# A nanobody on the strand and helices of a Spo0A homolog

The surface covered by this nanobody was a largely hydrophobic strand and two nearby helices, with acidic residues around the rim. It belonged to a stage 0 sporulation protein A homolog from Bacillota. All structures and binding effects described here were computed, and none was measured.

Target sequence: MADKILVVDDEKEIADLVALYLENENYQVFKYYNGMDALRCIEQEDLDLAILDIMLPDISGLTLCRKIREKYTQEHAAADEDVIVHSGLVLNARTHECFLNEKPLSLTPTEFSILLILCRSKGEVVSSEELFHQIWKDEYYSKNNNTITVHIRHLRAKMGDSFEHPKYIKTVWGCGYKIENDC

Starting nanobody: QVQLVESGGGSVQAGGSLRLSCAASGSTDSINLMAWFRQAPGKGREGVAVIGINPRYADAVKGRFTISQDNAKNTLYLQMNSLKPEDTAMYYCAALVLIPFGGGFRLGLYQIYWGQGTQVTVSS

Computed backbone of the complex, before any changes:
């Protein structure tokens, strides 16, 4: 399932560049150049991410942000799975606790997030770009060309997972990473 | 606060090559994407190439231009090969900073920073 991303900027060259970057990463991109078209899209689609310019000509980007938050606050009522179990691996998304074969793993927040995303992806490949985007939406940004690769290496070491005999995190060359569906 | 300074522009005959550089300074750790734009005389500014984790290119330059960056030097590059007269333009370096905005729904705002530009002229 492709993530649905809204990009809004009245400066067409900027909106086009952002959409260009995103479209080659298996996203469904909705690109608009004004706030009214963006509002229509927000009402019609279940969006996963919105990237907005603050200074739109017809509707303030901040007003648009407020309307988006109102829609999704009202629609986010159902509880998601707080605990994920996968072949001896137990993650608690609420407490950020992780156990492997009944022993606690001491993961950094980034390592925990990677593991959680891969587990929730139910055997599908998740690219480094997708991992990057999902992790740094609500947190302090850090930029590094090898950021995901480094964290995967550390995560594998903590899990006792190896390149030669991967039990959990598998690399799909040219595509990304996955954790096989446990079923 | 990000400051960008371009260099490497000049004049070249069709079929030739140039390499543009863009030195970034200031709050460079906050940059999410870097890009090259260009503006030909009498035309609107257009995106040429963008790089975050992976590079992406406008159709008009695919296979001829290569965007790259050196994080140790905070420098963005554009290698331009097989240049054509229609590549004649002022080339601008840009940096895009995404600002996370909100909790439950994933929402980003962005700030863009521009360089002053460097001229590329391709003669027949």
């Amino acid at each position: 399932m492709a993530d649905k991303i809204l990009v809004v900027d009245d400066e067409k060259e900027i909106a086009d560049l952002v959409a260009l970057y995103l479209e080659n990463e298996n996203y469904q991109v909705f690109k608009y150049y004004n706030g009214m078209d963006a509002l229509r899209c927000i009402e019609q689609e279940d969006l996963d991410l919105a990237i907005l310019d603050i200074m739109l000509p017809d509707i303030s980007g901040l007003t648009l942000c407020r309307k988006i938050r109102e829609k999704y606050t009202q629609e986010h009522a159902a509880a998601d799975e707080d605990v994920i179990v996968h072949s001896g691996l137990v993650l608690n998304a609420r407490t950020h606790e992780c156990f492997l074969n009944e022993k606690p793993l001491s993961l950094t927040p980034t390592e925990f997030s990677i593991l959680l995303i891969l587990c929730r992806s139910k055997g599908e490949v998740v690219s480094s770009e997708e991992l990057f985007h999902q992790i740094w939406k609500d947190e302090y940004y850090s930029k590094n060309n090898n950021t995901i690769t480094v964290h995967i290496r550390h995560l594998r070491a903590k899990m006792g997972d190896s390149f030669e005999h991967p039990k959990y995190i598998k690399t799909v060359w040219g595509c990304g990473y996955k954790i096989e569906n446990d079923c | 606060q990000v400051q960008l300074v371009e260099s490497g522009g000049g004049s070249v005959q069709a079929g030739g090559s140039l390499r543009l550089s863009c030195a970034a300074s200031g709050s460079t750790d906050s940059i999410n994407l870097m890009a090259w734009f260009r503006q030909a005389p009498g035309k609107g500014r257009e995106g040429v190439a963008v790089i975050g984790i992976n590079p992406r290119y406008a159709d008009a330059v695919k296979g001829r231009f290569t965007i790259s960056q050196d994080n140790a030097k905070n420098t963005l590059y554009l290698q331009m090969n097989s240049l054509k007269p229609e590549d004649t333009a002022m080339y601008y370096c840009a940096a895009l900073v995404l600002i996370p905005f909100g909790g439950g729904f994933r929402l980003g705002l962005y700030q863009i920073y521009w360089g002053q530009g460097t001229q590329v002229t391709v003669s027949s």

Numbering ran sequentially along each chain, without an antibody scheme. At the start, the binder's CDR3 paired with the target's L49–L52 strand and reached the C65–Y72 helix, while CDR1, CDR2 and the framework covered the target's E13–E25 helix. Each mutant was made from, and compared with, the best design so far, called the working design.

## CDR2 and the CDR3 strand

Taken as a pair, R56Q+L107V appeared to favor binding in the predictions and became the working design. In CDR2, Q56 gave up arginine's salt bridge to target E25 but still packed on Y21 and N24 and hydrogen-bonded to N24. In CDR3, the shorter V107 lost target A50 while keeping L52, C65 and I68. The binder's framework R45 also gained a salt bridge to target E11. Neither edit could be credited separately.

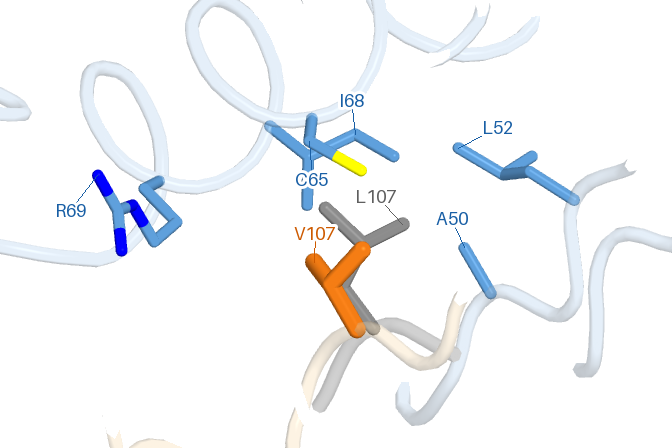
L107V near target A50, L52, C65, I68 and R69, with the old side chain gray, the new one orange and target residues blue. In every panel, a dashed line is a polar contact in that particular model; the description keeps to bonds found in a majority of the models.

There was reason to expect that I53R made binding weaker, and it was dropped. This CDR2 isoleucine had hydrogen-bonded to target Y21 through its backbone, which arginine could in principle also do. The mutant could not be placed reliably on the target, so the cause remained unclear.

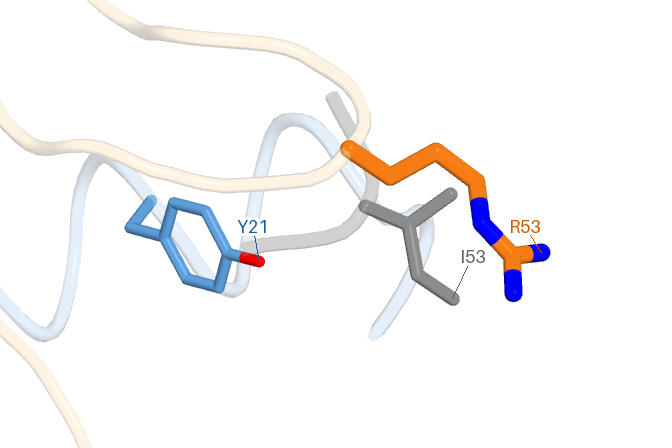
I53R beside target Y21.

As a result of I53R+L109S, predicted affinity was lost, and the pair was discarded. R53 traded the bond to target Y21 for a salt bridge with E25. In CDR3, L109 had packed on target L52, I54 and C65, whereas serine only hydrogen-bonded to the L52 backbone. The binder shifted, gaining some contacts and losing others. The new polar bonds may have been poor compensation for hydrophobic packing.

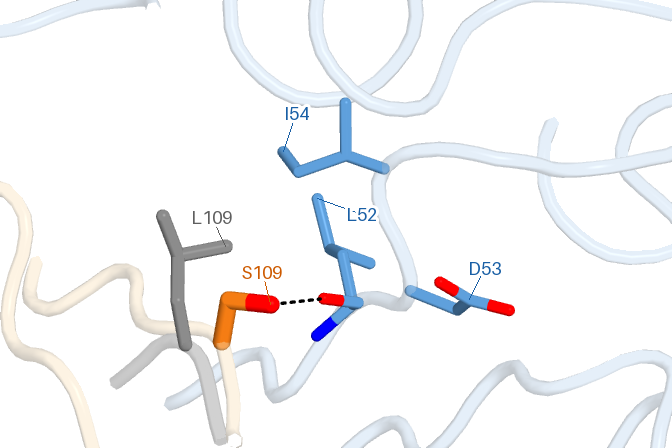
L109S near target L52, D53 and I54.

Predicted affinity following I53R+I99S+L109A turned out far lower, and the working design stood. Besides the CDR2 change, two CDR3 side chains shrank: I99, which had only grazed target N92, and L109. Alanine was probably too short to cover leucine's hydrophobic patch, but without a trustworthy model of the complex, the loss could not be assigned.

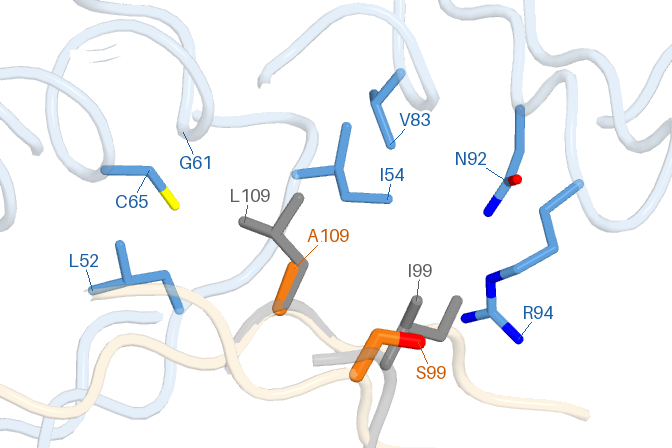
L109A and I99S, overlaid on the earlier pose, near target L52, I54, C65 and N92.

After A58V, the binder was predicted to hold the target more tightly than the working design did, and the edit was carried forward. This CDR2 alanine had brushed target L20, and valine brushed both L17 and L20. Two extra methyl groups plausibly suited this leucine-rich helix face, although the contacts stayed light.

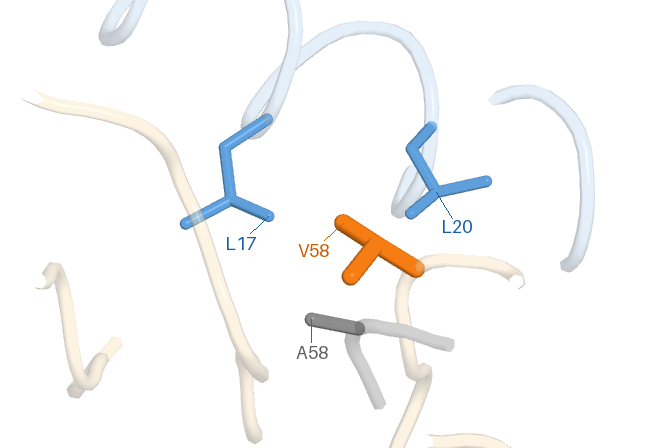
A58V beside target L17 and L20.

## Around the CDR3 loop

One would have expected the F105T mutant to bind about as tightly as the working design, which was retained. In CDR3, F105 had packed on target L47, I68 and Y72, while threonine merely skimmed L49. Despite its extensive contacts, the ring seemed to contribute little net benefit.

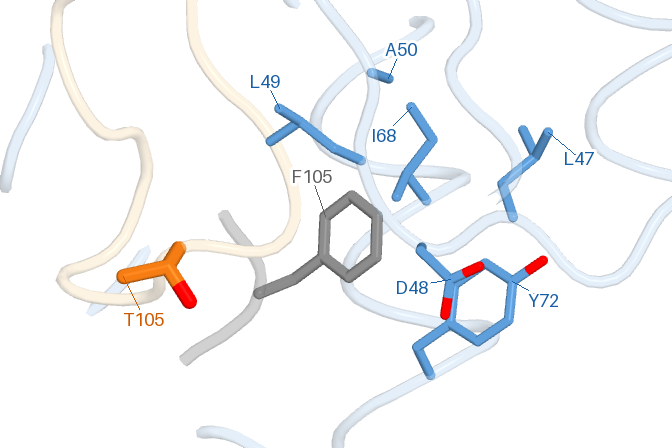
F105T near target L47, L49, I68 and Y72.

Taken together, V58L+F105Y+Y110W appeared to disfavor modelled binding and were set aside. L58 had no lasting contact with the target, and Y105 only grazed target L49. In CDR3, Y110 had hydrogen-bonded to target D9 and packed on D9, I14, I51, L52 and D53. Tryptophan kept the backbone bond to L52 but packed only on V18 and I51. Binder I53 also lost its bond to target Y21. Excess bulk was a possible cause, though no edit was isolated.

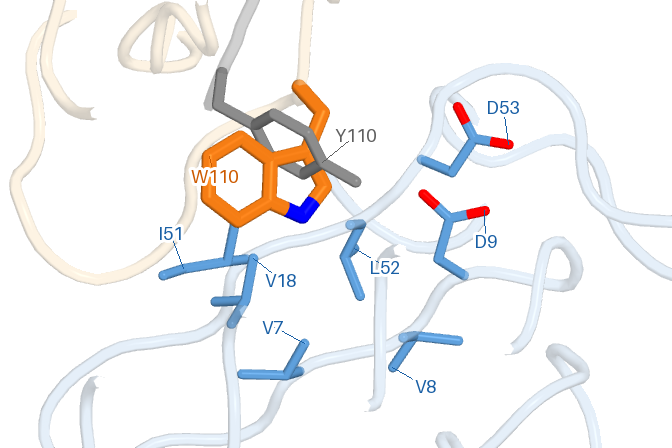
Y110W near target D9, V18, I51 and L52.

There was reason to expect weaker binding from L33I+R106K, so neither edit was kept. In CDR1, isoleucine packed on target Y21 as leucine had. In CDR3, K106 preserved the backbone bond to target A50, but its packing moved from L49 to D48. Such modest changes did not clearly explain the result.

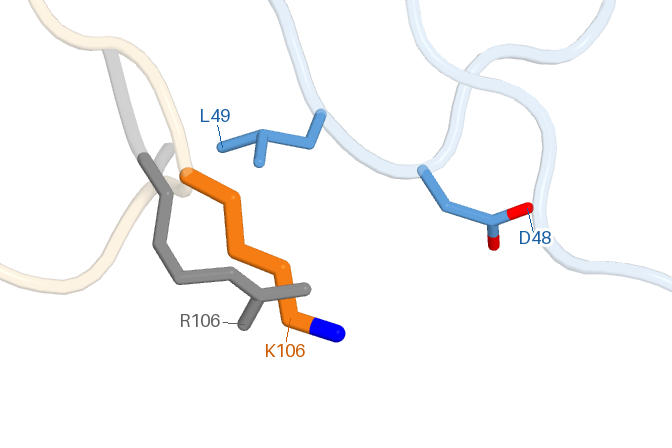
R106K beside target D48 and L49.

As a result of F105N, predicted affinity was neither clearly gained nor lost, and phenylalanine stayed. Asparagine gave up the packing on target L47, I68 and Y72 for faint contact with D48 and L49, while binder R106 gained a salt bridge to target D46. A second small polar residue had thus replaced the ring without evident cost.

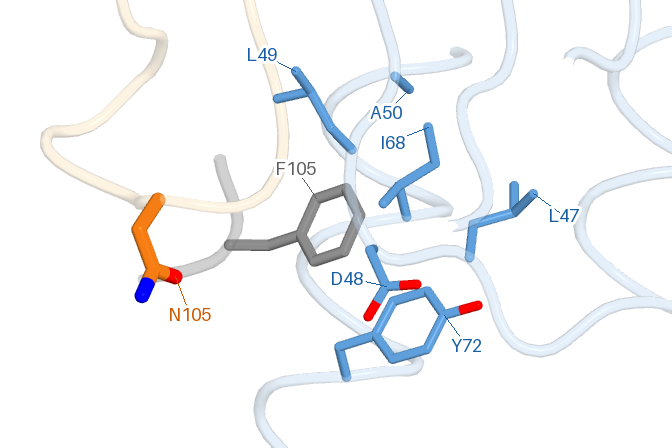
F105N near target L47, D48, L49, I68 and Y72.

Computed affinity following G103S+V107A turned out essentially unchanged, and the pair was not adopted. In CDR3, G103 had barely reached target R69, and serine made no persistent contact. A107 kept target I68 but lost L52 and C65. Position 107 seemed to tolerate a smaller side chain, unless the two edits offset each other.

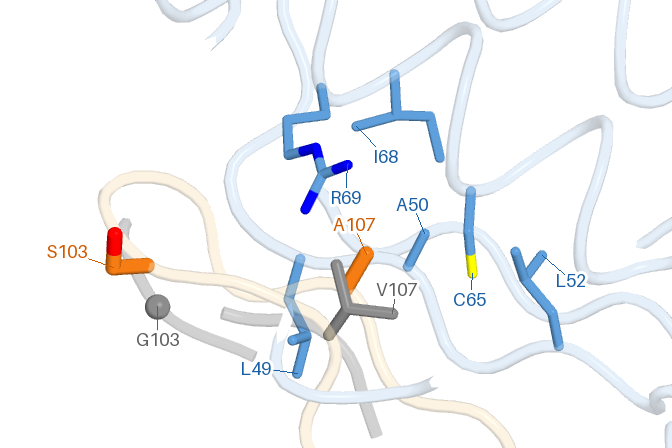
V107A and G103S near target L52, C65, I68 and R69.

After L98Y, the modelled binder held on about as tightly as the working design, which remained in place. This CDR3 leucine had packed on target I51, and tyrosine added L49. The binder shifted, bringing its F101 against target R66. The extra contacts brought no apparent advantage.

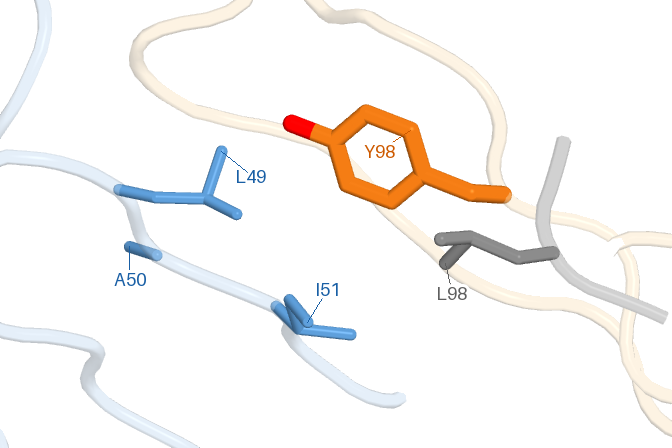
L98Y beside target L49, A50 and I51.

## The helix face and the strand's flanks

One would have expected the L33Y+N54T+Y113R mutant to bind far more weakly than the working design, and it was abandoned. Y33 still packed on target Y21, and T54 in CDR2 kept asparagine's hydrogen bond to target E25. At the end of CDR3, Y113 had made no stable target contact, while arginine grazed target E102. These contacts did not account for so large a drop.

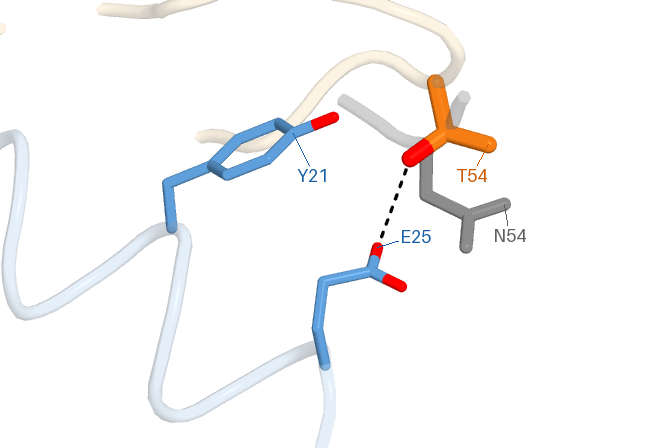
N54T beside target Y21 and E25.

Taken as a group, I53R+F101L+G108L appeared to favor binding in the predictions and became the working design. R53 kept the backbone bond to target Y21. In CDR3, F101 had packed on target C65, whereas leucine lightly touched C65, R69 and N92. L108 preserved glycine's backbone bonds to target A50 and L52 and added packing on L49 and I51.

Covering those hydrophobic strand residues was a plausible source of the gain, though it was not tested separately. Since I53R alone had fared worse, its inclusion here was no evidence that it helped.

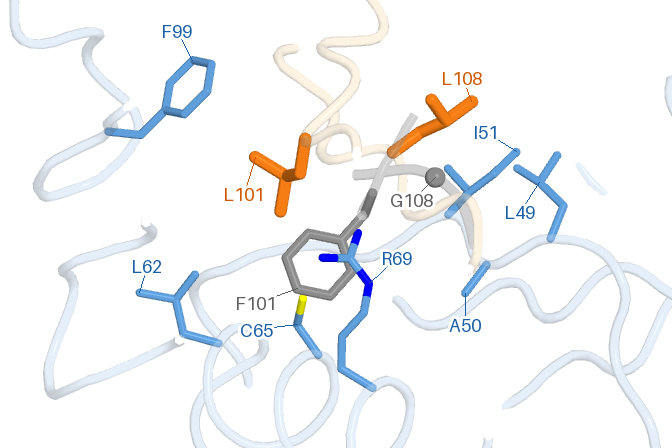
G108L and F101L near target L49, A50, I51, C65 and R69.

There was reason to expect that V107W weakened binding, and valine was retained. Valine had packed on target L52 and C65. Tryptophan kept C65 and reached I68 and R69, but lost L52. Binder R45 made a salt bridge to target E11 that the working design then lacked. With alanine, valine and leucine all accommodated earlier, the indole was probably too large for the space between strand and helix.

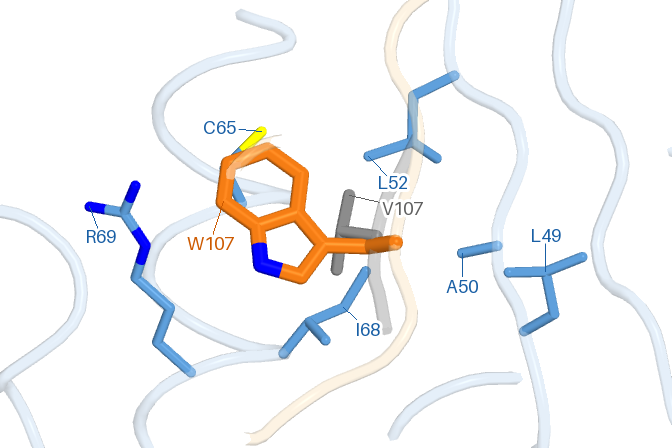
V107W near target L52, C65, I68 and R69.

As a result of L96E+G103F+L109Y, all in CDR3, predicted affinity fell, and the edits were discarded. E96 put a charge beside hydrophobic target V18, which it grazed as leucine had. F103 packed on target L116, where glycine had brushed R69 and N92. Y109 kept target L52 and I54 and added packing and hydrogen bonds at G61 and L62.

The binder shifted, reaching target W136 and Y141 while its L108 lost target I51. The added charge or the disturbed strand packing might have outweighed the new contacts.

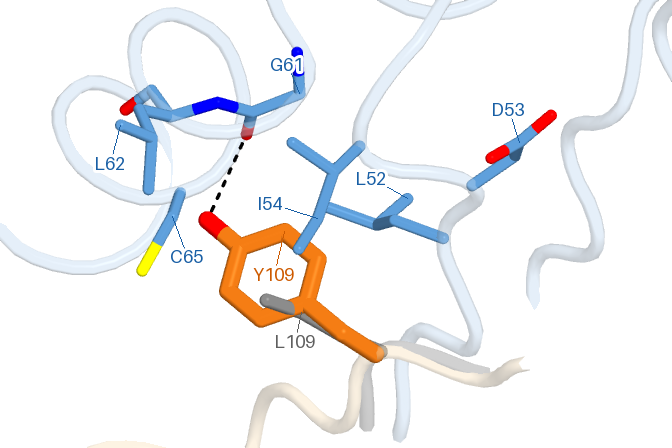
L109Y near target L52, I54, G61 and L62.

## Along the paired strands

Predicted affinity following Y110L turned out higher, and this mutant became the working design. Leucine gave up tyrosine's hydrogen bond to target D9 and its broad packing, keeping only the backbone bond to L52. Elsewhere, binder R45 formed a salt bridge with target E11, and binder L98 packed on target I51. A smaller side chain may have let its neighbors settle better, which would also fit the earlier tryptophan result.

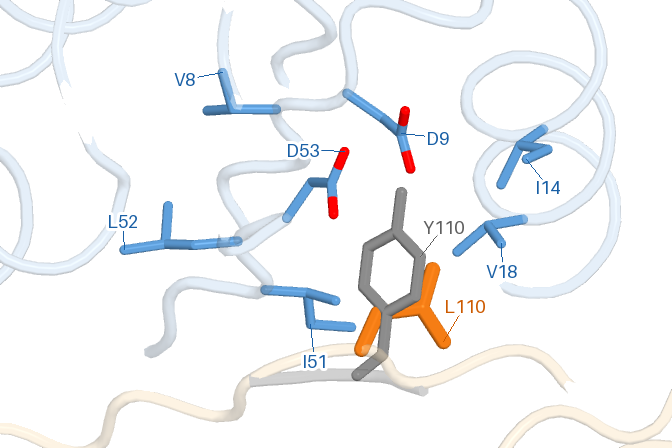
Y110L near target D9, I14, I51, L52 and D53.

After G103D+L109I, the binder was predicted to hold on about as tightly as the working design, so the pair was left out. Aspartate only brushed target R69, as glycine had, and formed no salt bridge. I109 preserved the packing on target L52 and I54, as suited a similar aliphatic residue. Binder G102 lost its backbone bond to target R69 without evident net cost.

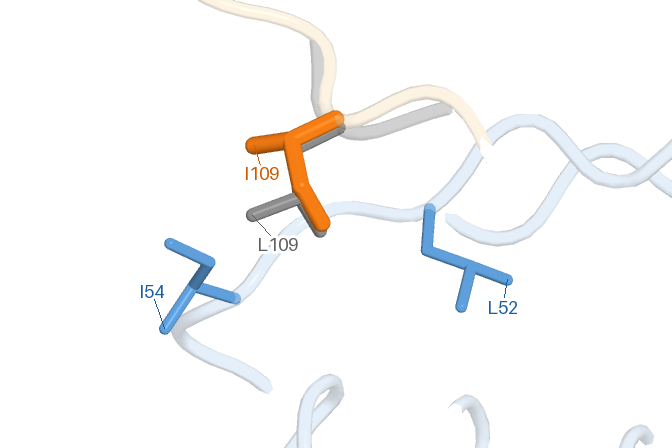
L109I beside target L52 and I54.

## What the target asked of a binder

The best design overall carried R53, Q56, V58, L101, V107, L108 and L110 from the edits I53R+R56Q+A58V+F101L+L107V+G108L+Y110L. It was predicted to bind far better than the starting nanobody, with a confidently modelled interface.

Final nanobody: QVQLVESGGGSVQAGGSLRLSCAASGSTDSINLMAWFRQAPGKGREGVAVIGRNPQYVDAVKGRFTISQDNAKNTLYLQMNSLKPEDTAMYYCAALVLIPLGGGFRVLLLQIYWGQGTQVTVSS

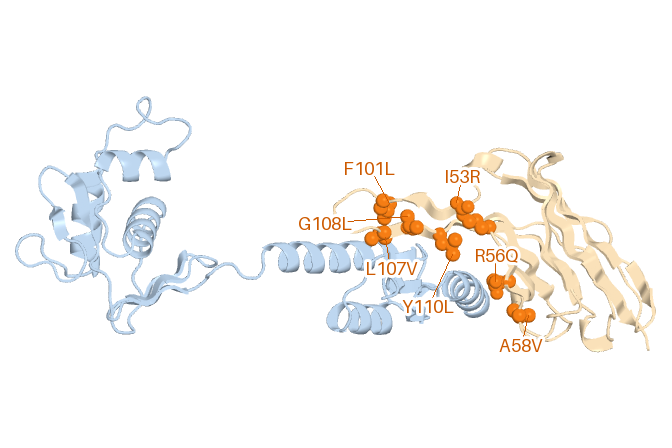
The whole final complex, with the target pale blue, the binder pale orange and side chains that differ from the start as orange spheres.

The predictions favored a CDR3 whose backbone at 106, 108 and 110 paired with target A50 and L52, lined with moderate aliphatic side chains. These were valine at 107, leucine at 108 over target L49 and I51, leucine or isoleucine at 109 against target L52 and I54, and leucine at 110. Position 105 tolerated small polar residues.

On the target's E13–E25 helix, the favored design placed hydrophobic L33, F37, V50, I112 and W114 against target I14, L17 and Y21. Binder Q56 bonded to target N24, and R45 paired with target E11 and E13. Most of these binder positions were never varied, whereas valine at 58 had direct support from a single edit.

The predictions argued against tryptophan at 107, against I53R on its own, and for leucine over tyrosine at 110. Less certainly, because other edits came along, they disfavored tryptophan at 110, serine, alanine or tyrosine at 109, replacements for L33, and a charge at 96. Throughout, a longer set of contacts was a poor guide to predicted affinity.